# Designing a minibinder for a class II aldolase/adducin family protein

Our target was a class II aldolase/adducin family protein from Paenibacillaceae, possibly a single domain of it.

Target sequence: MEPEDLVLVREGSVEQGKQPSRSVLLHRAIYAQQPHVGSVLVAHSPYTMAFALTDRPFESKTIPEAYILLRGMPKLPFESVYASAEETAARFAPDVPLALVENNCVIATGSSLLNAFDRLEVAEYSAKSIIEAANLGAIVHMDDDSIRDIERAFGL

The site comprised two strands, the helices beside them and nearby loops. An 86-residue minibinder met it with two strands and two helices of its own.

Starting design: MSKKKSRYELIIVFNLSGISPEELEKIFKKIFDKIEELDDDEDEEFEEDSYELLLQLAEIFRRAEENDMSVEVSVPVPRDDDDEEE

Predicted structure:
């Protein structure tokens, strides 16, 4: 892996670095459309990717932290990273910080680099728990009363 | 499309996949050098924000490696105050 993977992009042009990955357009579109976002991650996290590779819904009503973060997470078509960056960027919002892209990646956004990465980790741990729990039987999801309590406690 | 000029001077994109600690150090140096090129004499907070960015990069590099994650990450460099007047 070479250090030249650093790419600088200024207002529609690449300033320095290797040819930008096709995902650079997505990074730019998110920052342009979502002023609350201070960092964007395009990732391959092993357990989360299983849900990008299958028909399985990425259920969020498992534990409070997963619900708070992942309840609105969309699963987007394969091309969403590079062919429809503007449309993809529009899918993000303060309450929709992450997205799955079919057969491609996970996109995570945050107010800072660490915030975005923390969010990616929550998704990965949630995915891991779901996959591992499948060996034990059907997941018992939080009920409506528990969901309402979470929404009240966190202002959702 | 965009209704106004971007609030960012530029966007820095990093690929952290398979990077050795030595390669990460070179990336840090490049980031610092580029930020210094953009740092006019009026933005002393820019250097402190750049240092914090580097600390965060080191942290996520370690955590991504521990979790076998492959991550392409970006952060924007904010536009100077005197660049906001158009």
């Amino acid at each position: 892996m070479e250090p030249e993977d650093l790419v600088l992009v200024r207002e529609g042009s690449v300033e320095q670095g290797k040819q930008p990955s096709r995902s650079v357009l997505l990074h730019r579109a998110i920052y342009a459309q979502q002023p609350h976002v201070g960092s964007v991650l395009v990732a391959h996290s092993p357990y989360t990717m299983a849900f990008a590779l299958t028909d399985r819904p990425f259920e969020s009503k498992t534990i409070p932290e997963a619900y708070i973060l992942l309840r609105g997470m969309p699963k987007l078509p394969f091309e969403s990273v590079y062919a429809s960056a503007e449309e993809t960027a529009a899918r993000f919002a303060p309450d929709v910080p992450l997205a799955l892209v079919e057969n491609n990646c996970v996109i995570a956004t945050g107010s800072s680099l660490l915030n975005a990465f923390d969010r990616l980790e929550v998704a990965e741990y949630s995915a891991k728990s779901i996959i591992e729990a499948a060996n034990l039987g059907a997941i018992v999801h939080m009920d409506d009363d528990s969901i309402r309590d979470i929404e009240r406690a966190f202002g959702l | 499309m965009s209704k106004k000029k971007s609030r960012y001077e530029l966007i820095i994109v990093f690929n952290l996949s398979g990077i050795s600690p030595e390669e990460l150090e070179k990336i840090f140096k490049k980031i610092f050098d580029k930020i210094e090129e953009l740092d006019d004499d009026e933005d002393e907070e820019f250097e402190e924000d750049s240092y914090e960015l580097l600390l965060q990069l080191a942290e996520i590099f370690r955590r991504a490696e521990e979790n076998d994650m492959s991550v392409e990450v970006s952060v924007p460099v904010p536009r100077d105050d005197d660049d906001e007047e158009e």

The binder's first strand paired with target Val7 and Val9, and its second with target Val40, Val42 and His44. Its first helix lay against target Leu6 and Leu8, and its second against target Leu113, Leu114 and Phe117.

Each variant was made from, and compared with, the best design up to that point, which we'll call the working design. All structures and binding effects here were computed, and none was tested by experiment.

## 1. Leu10 to Asp, Val75 to Ala

With Leu10 to Asp and Val75 to Ala, one in each binder strand, predicted affinity stayed about level. Aspartate lay against target Arg10, as leucine had, so an opposite charge brought no evident benefit in this pairing. The smaller alanine only grazed target Leu113, though binder Leu53 now reached that residue. The starting design stayed.

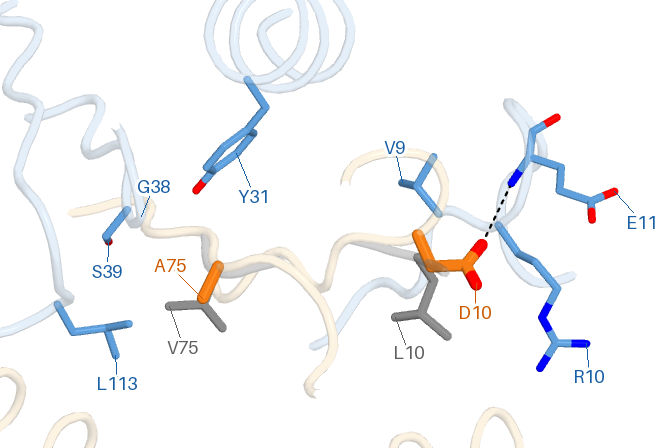
Val75 to Ala and Leu10 to Asp, old side chains gray and new ones orange, with target residues including Arg10, Tyr31 and Leu113 in blue. Here and below, any dashes link polar atoms that lie close in one sampled model; the discussion ignores those that don't recur across predictions.

## 2. Ser6 to Lys, Lys30 to Tyr, Val73 to His

Ser6 to Lys, Lys30 to Tyr and Val73 to His gave a variant predicted to bind far more weakly. It could not be placed reliably on the target, so we have only the old contacts. Val73 had rested against target Leu41 and Leu113, a greasy spot that may suit polar histidine poorly, but the other substitutions could also have mattered.

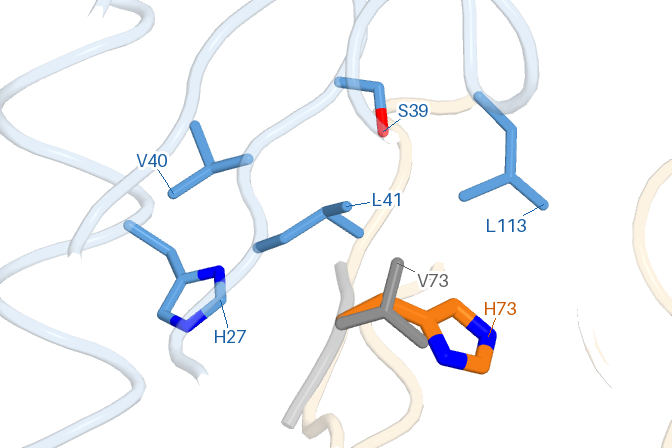
Val73 to His, with target Val40, Leu41 and Leu113.

## 3. Ile11 to Arg, Ile12 to Met, Ser70 to Gly

Predicted affinity fell with Ile11 to Arg, Ile12 to Met and Ser70 to Gly. The binder shifted, and position 11 traded its backbone pairing with target Val9 and its packing against Arg28 and Tyr31 for contacts with Ser21 and Val24. Methionine lost isoleucine's hold on target Leu6 and Leu8. Glycine kept the backbone bond to target His44, so the disturbed first strand seemed the likelier cause.

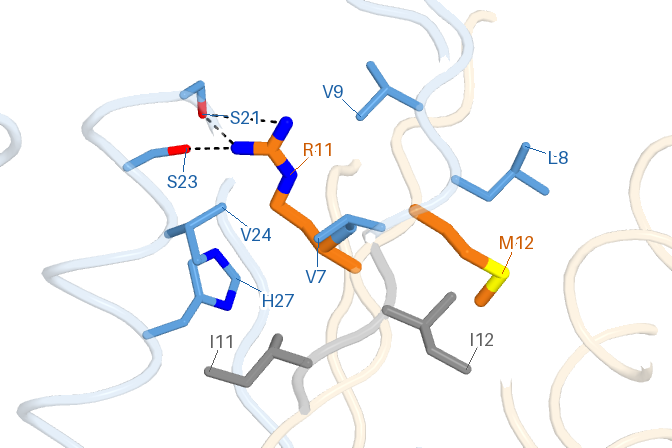
Ile11 to Arg and Ile12 to Met near target Val9, Ser21 and Val24, with the old binder overlaid on the new pose.

## 4. Ser17 to Ala, Arg79 to Met

Two loop substitutions, Ser17 to Ala and Arg79 to Met, left predicted affinity essentially unchanged. Position 17 had no lasting target contact in either form. Uncharged methionine gave up the salt bridge to target Glu11, while binder Ser6 gained a hydrogen bond to that glutamate. The bridge appeared dispensable, and the working design stood.

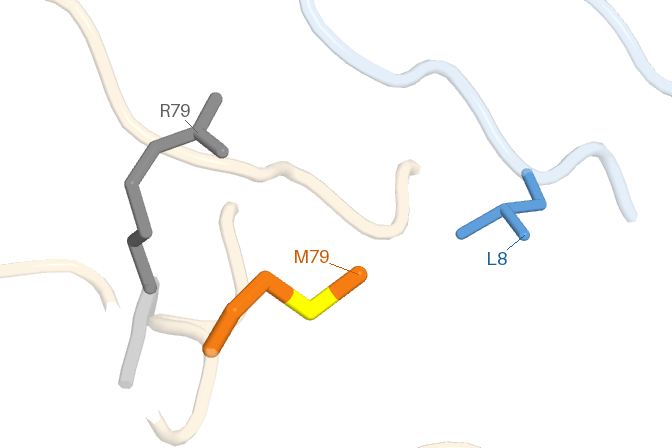
Arg79 to Met and target Leu8, with the old binder overlaid on the new pose.

## 5. Ser6 to Asn, Lys30 to Trp, Ser74 to Asn

Next came Ser6 to Asn, Lys30 to Trp and Ser74 to Asn, and predicted affinity fell. Ser74 had hydrogen bonded to target His27, Tyr31, Ser39 and Val40, through side chain and backbone. Asparagine kept only the bonds to Tyr31, perhaps because it was too large to let the strand sit closely. Elsewhere, tryptophan lay against target Leu6 and Val7, and binder Asn6 found no steady partner.

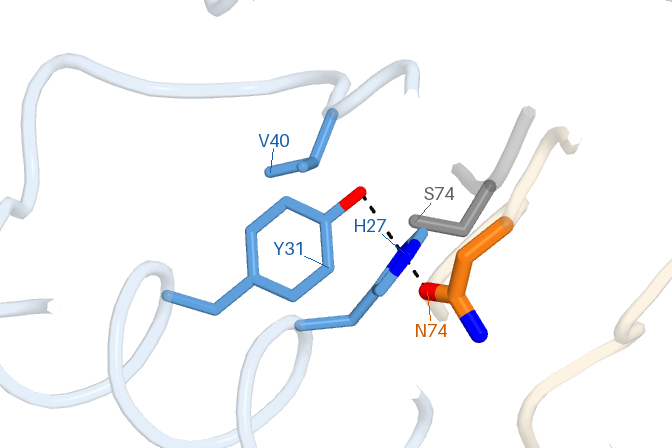
Ser74 to Asn, with target His27, Tyr31 and Val40.

## 6. Lys30 to Glu, Val71 to Ile

Lys30 to Glu with Val71 to Ile made little difference to predicted affinity. Isoleucine, one carbon larger, kept target Leu41 and also reached Ala43, suggesting some spare room beside the second strand. On the first helix, position 30 exchanged target Leu6 for Met1. Neither substitution was kept.

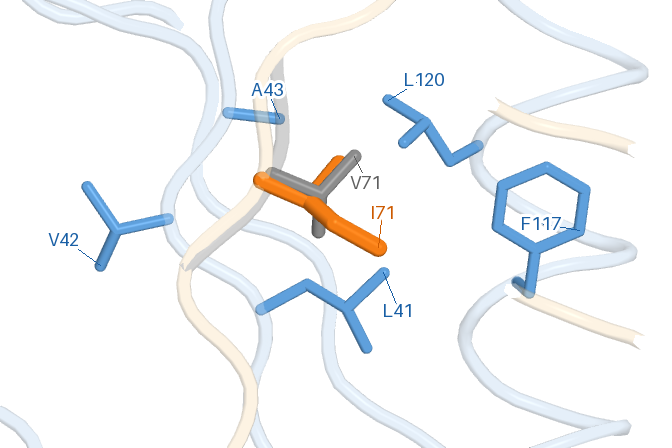
Val71 to Ile, with target Leu41, Ala43 and Phe117.

## 7. Arg7 to Met, Val13 to Trp, Val73 to Tyr

The variant carrying Arg7 to Met, Val13 to Trp and Val73 to Tyr was predicted to bind more weakly. Tryptophan spread over target Asp5, Leu6, Val7 and Ser21, but position 13 lost its backbone bond to Val7, and the strand's pairing rearranged. Methionine dropped arginine's hydrogen bond to target Pro35, while tyrosine retained target Leu41 and Leu113. Added bulk may have cost the first strand its fit.

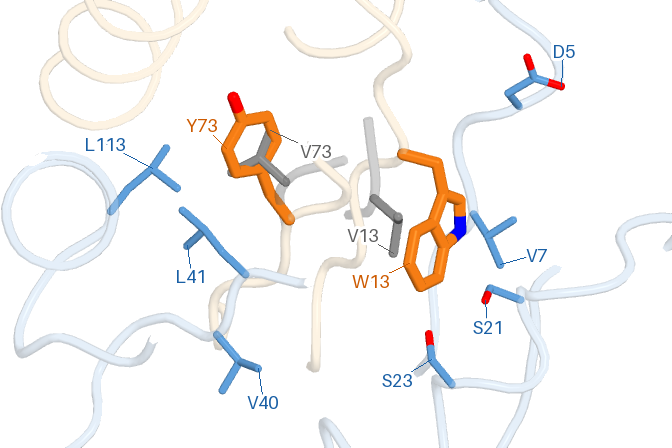
Val13 to Trp and Val73 to Tyr near target Val7, Leu41 and Leu113, with the old binder overlaid on the new pose.

## 8. Leu10 to Ile, Ser17 to Tyr, Arg63 to Ser

After Leu10 to Ile, Ser17 to Tyr and Arg63 to Ser, predicted affinity fell. On the second helix, serine still touched target Phe117, but a hydrogen bond to Glu121 replaced arginine's salt bridges with Asp118 and Glu121. Position 10 moved from target Arg10 to Val9, and tyrosine made no lasting contact. Lost salt bridges are a tempting explanation, but this variant did not isolate them.

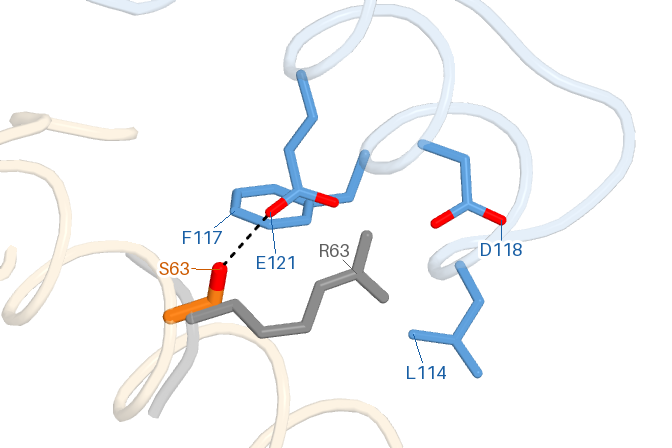
Arg63 to Ser, with target Phe117, Asp118 and Glu121.

## 9. Leu10 to Met, Ile12 to Leu

Leu10 to Met and Ile12 to Leu yielded about the same predicted affinity. Both kept the first strand hydrophobic: methionine still lay along target Arg10, and leucine held target Leu8 while releasing Leu6. Binder Asn15 added a backbone bond to target Asp5. These exchanges may have balanced out, and the working design remained.

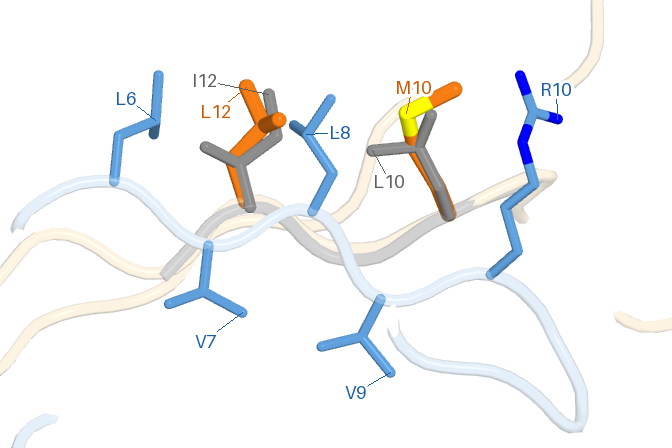
Leu10 to Met and Ile12 to Leu, with target Leu6, Leu8 and Arg10.

## 10. Phe14 to His, Ser17 to Tyr, Arg63 to Leu

Predicted affinity held steady with Phe14 to His, Ser17 to Tyr and Arg63 to Leu, which were not adopted. Histidine lost the packing against target Leu6, and tyrosine again had no stable partner. Leucine kept target Phe117 without either salt bridge. So position 63 did not strictly need a charge, and perhaps leucine covered the aromatic ring better than the short serine had.

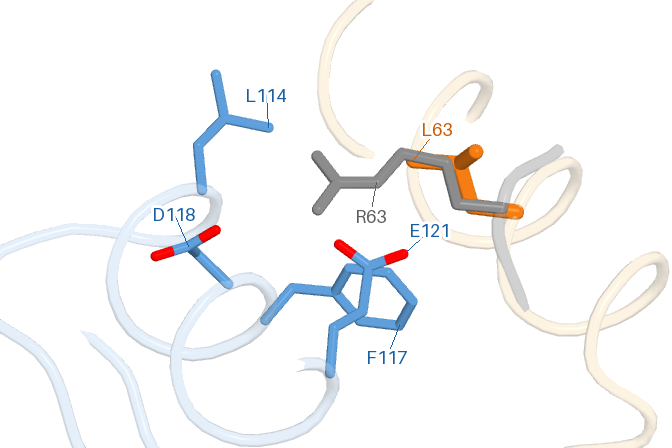
Arg63 to Leu, with target Phe117, Asp118 and Glu121.

## 11. Glu23 to Gln, Gln56 to Glu

With Glu23 to Gln and Gln56 to Glu, the binder was predicted to bind more tightly. Glu23, on the first helix, had sat near the like charge of target Glu2. Neutral glutamine, now against target Pro3, plausibly relieved that repulsion. On the second helix, Glu56 still packed against target Leu113 and Leu114, though it hydrogen bonded only to the latter's backbone. We cannot divide the credit, and both substitutions entered the working design.

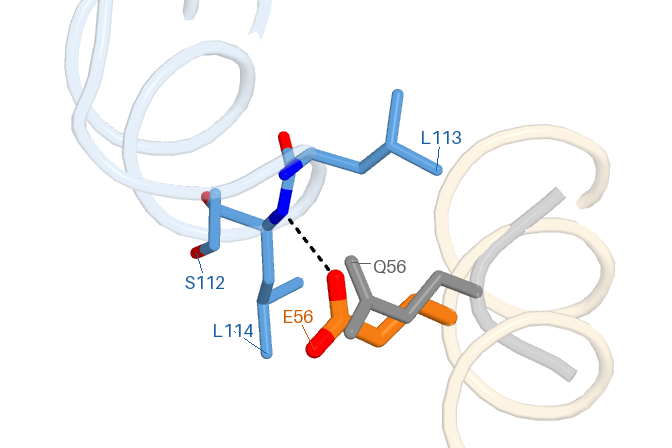
Gln56 to Glu, with target Ser112, Leu113 and Leu114.

## 12. Ile11 to Arg, Glu72 to Ala

When Ile11 to Arg was paired with Glu72 to Ala, predicted affinity fell steeply. Alanine preserved the backbone pairing with target Val42 but could not replace glutamate's hydrogen bonds to Ser21, Ser23 and His27. Arginine again lost isoleucine's contacts with target Val9, Arg28 and Tyr31. Both strands had probably lost an anchor at once.

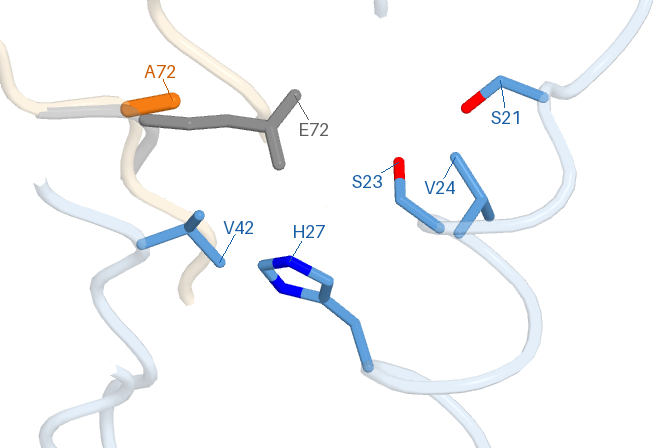
Glu72 to Ala, with target Ser21, Ser23 and His27.

## 13. Ile11 to Phe, Lys30 to Gln, Ile31 to Val

Ile11 to Phe, Lys30 to Gln and Ile31 to Val produced a variant predicted to bind more weakly. Phenylalanine kept the strand pairing and even added target Val24 and His27, while valine retained target Leu6. However, glutamine lost target Glu4 and Leu6, and binder Ile12 came away from target Leu8. The larger ring may have unsettled its neighbors, though the contacts offered no single explanation.

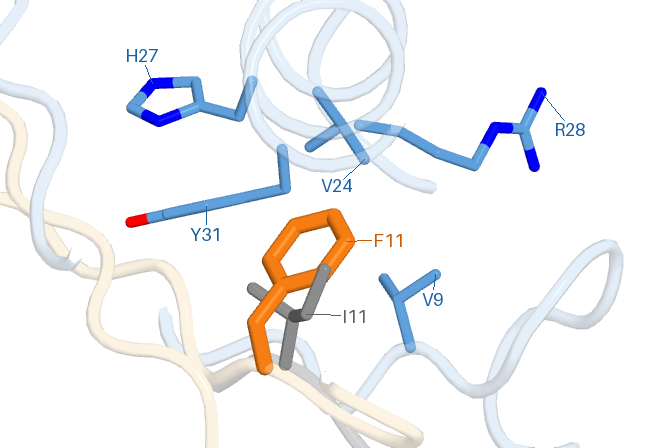
Ile11 to Phe, with target Val24, His27, Arg28 and Tyr31.

## 14. Tyr8 to Lys, Phe14 to Val, Ser70 to Gly

Then came Tyr8 to Lys, Phe14 to Val and Ser70 to Gly, and predicted affinity rose. Lysine only brushed target Tyr31, and valine only brushed target Asp5 and Leu6, so both made less contact than the rings they replaced. Glycine maintained the backbone bond to target His44. Valine's preference for strands might have helped, but the contacts did not explain the gain. All three joined the working design.

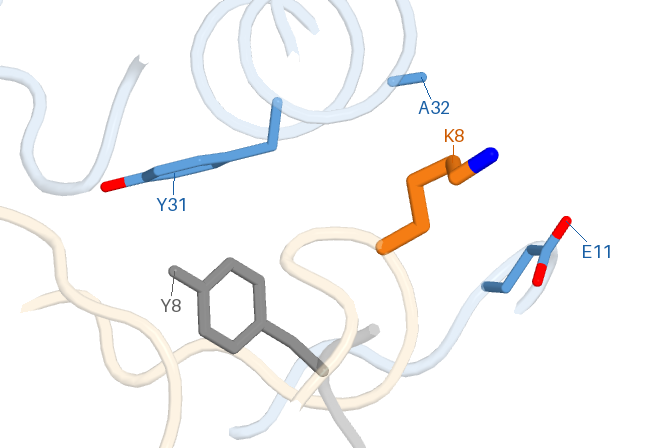
Tyr8 to Lys near target Glu11, Tyr31 and Ala32, with the old binder overlaid on the new pose.

## 15. Glu56 to Phe, Glu72 to Phe

The variant with Glu56 to Phe and Glu72 to Phe was predicted to bind much more weakly. Position 56 kept its packing against target Leu113 and Leu114. Phe72 lay against target Val42, but its ring could not supply the hydrogen bonds to Ser21, Ser23 and His27. Both a small and a large nonpolar replacement had now accompanied steep losses, pointing to the importance of that polar network.

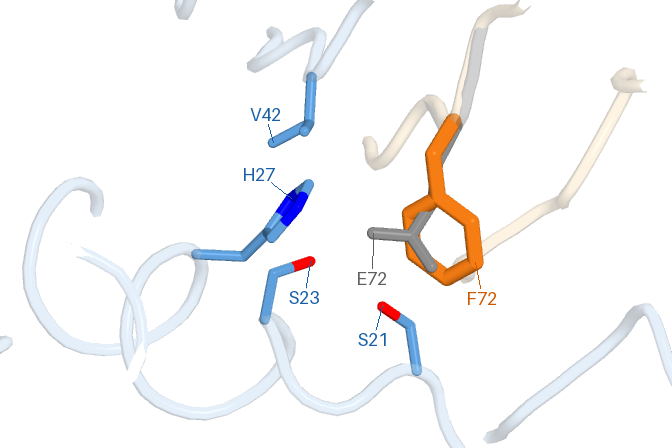
Glu72 to Phe, with target Ser21, Ser23, His27 and Val42.

## 16. Leu10 to Val, Lys34 to Leu, Arg63 to Tyr

Predicted affinity scarcely moved with Leu10 to Val, Lys34 to Leu and Arg63 to Tyr. Positions 10 and 34 lost steady contact, including lysine's salt bridge to target Glu15. Tyrosine rested against target Phe117 and Glu121, again suggesting that a sizable side chain could stand in for arginine. The working design was retained.

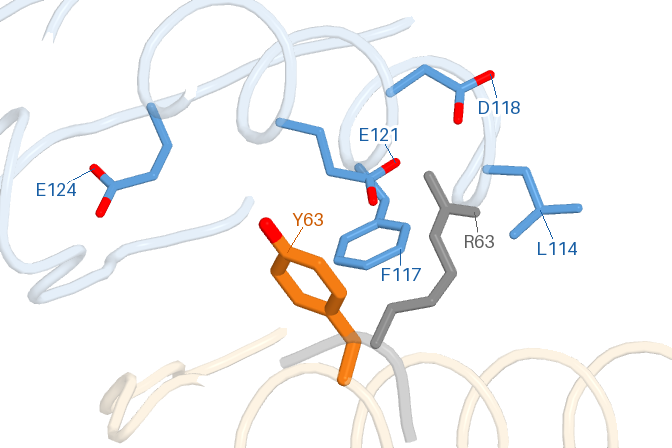
Arg63 to Tyr, with target Phe117, Asp118 and Glu121.

## 17. Ile12 to Val, Ala64 to Leu

With Ile12 to Val and Ala64 to Leu, predicted affinity fell sharply. The shorter valine hardly reached target Leu6, and neighboring binder Val13 lost its backbone bond to target Val7. Leucine still met target Phe117, but may have crowded a spot where alanine had fitted. Either substitution, or both, could have been responsible.

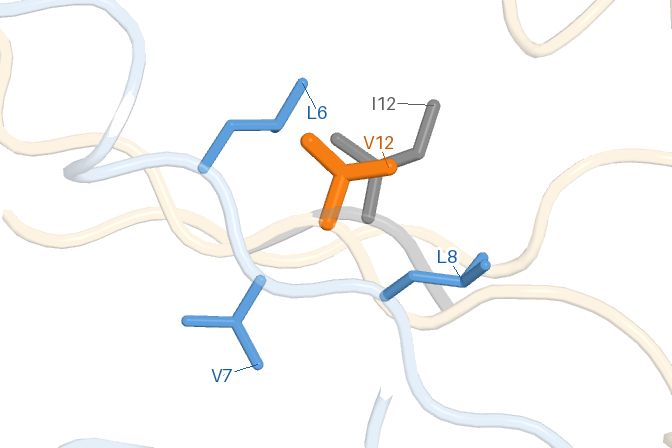
Ile12 to Val, with target Leu6, Val7 and Leu8.

## What the predictions favored

The best design overall was variant 14, which carried Tyr8 to Lys, Phe14 to Val, Glu23 to Gln, Gln56 to Glu and Ser70 to Gly.

Final design: MSKKKSRKELIIVVNLSGISPEQLEKIFKKIFDKIEELDDDEDEEFEEDSYELLLELAEIFRRAEENDMGVEVSVPVPRDDDDEEE

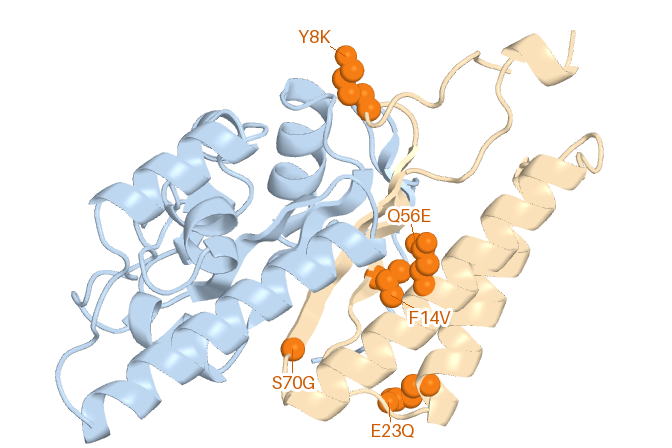
The final complex, with the target pale blue, the binder pale orange and side chains that differ from the start as orange spheres.

So what did this target want? Because substitutions came in groups, our answers are inferences. The predictions favored two well-paired binder strands. On the first, that meant branched hydrophobic residues, Ile11, Ile12 and Val13, along target Leu6 to Val9. On the second, it meant aliphatic residues at 71 and 73 against target Leu41, Glu72 bonding to target Ser21, Ser23 and His27, and a small, polar Ser74 beside target His27 and Tyr31.

Over target Leu113, Leu114 and Phe117, the favored binder kept hydrophobic Leu57, Ile60 and Met69, a small Ala64, and a substantial side chain at 63, charged or not. A neutral residue at 23 may have helped near target Glu2, while position 10 and the outlying salt bridges were forgiving.

The predictions argued against charge or extra bulk at binder position 11, shortening 12, large side chains at 13 or 64, rings at 73 and enlarging 74. Most consistently, they argued against removing the hydrogen bonds of Glu72.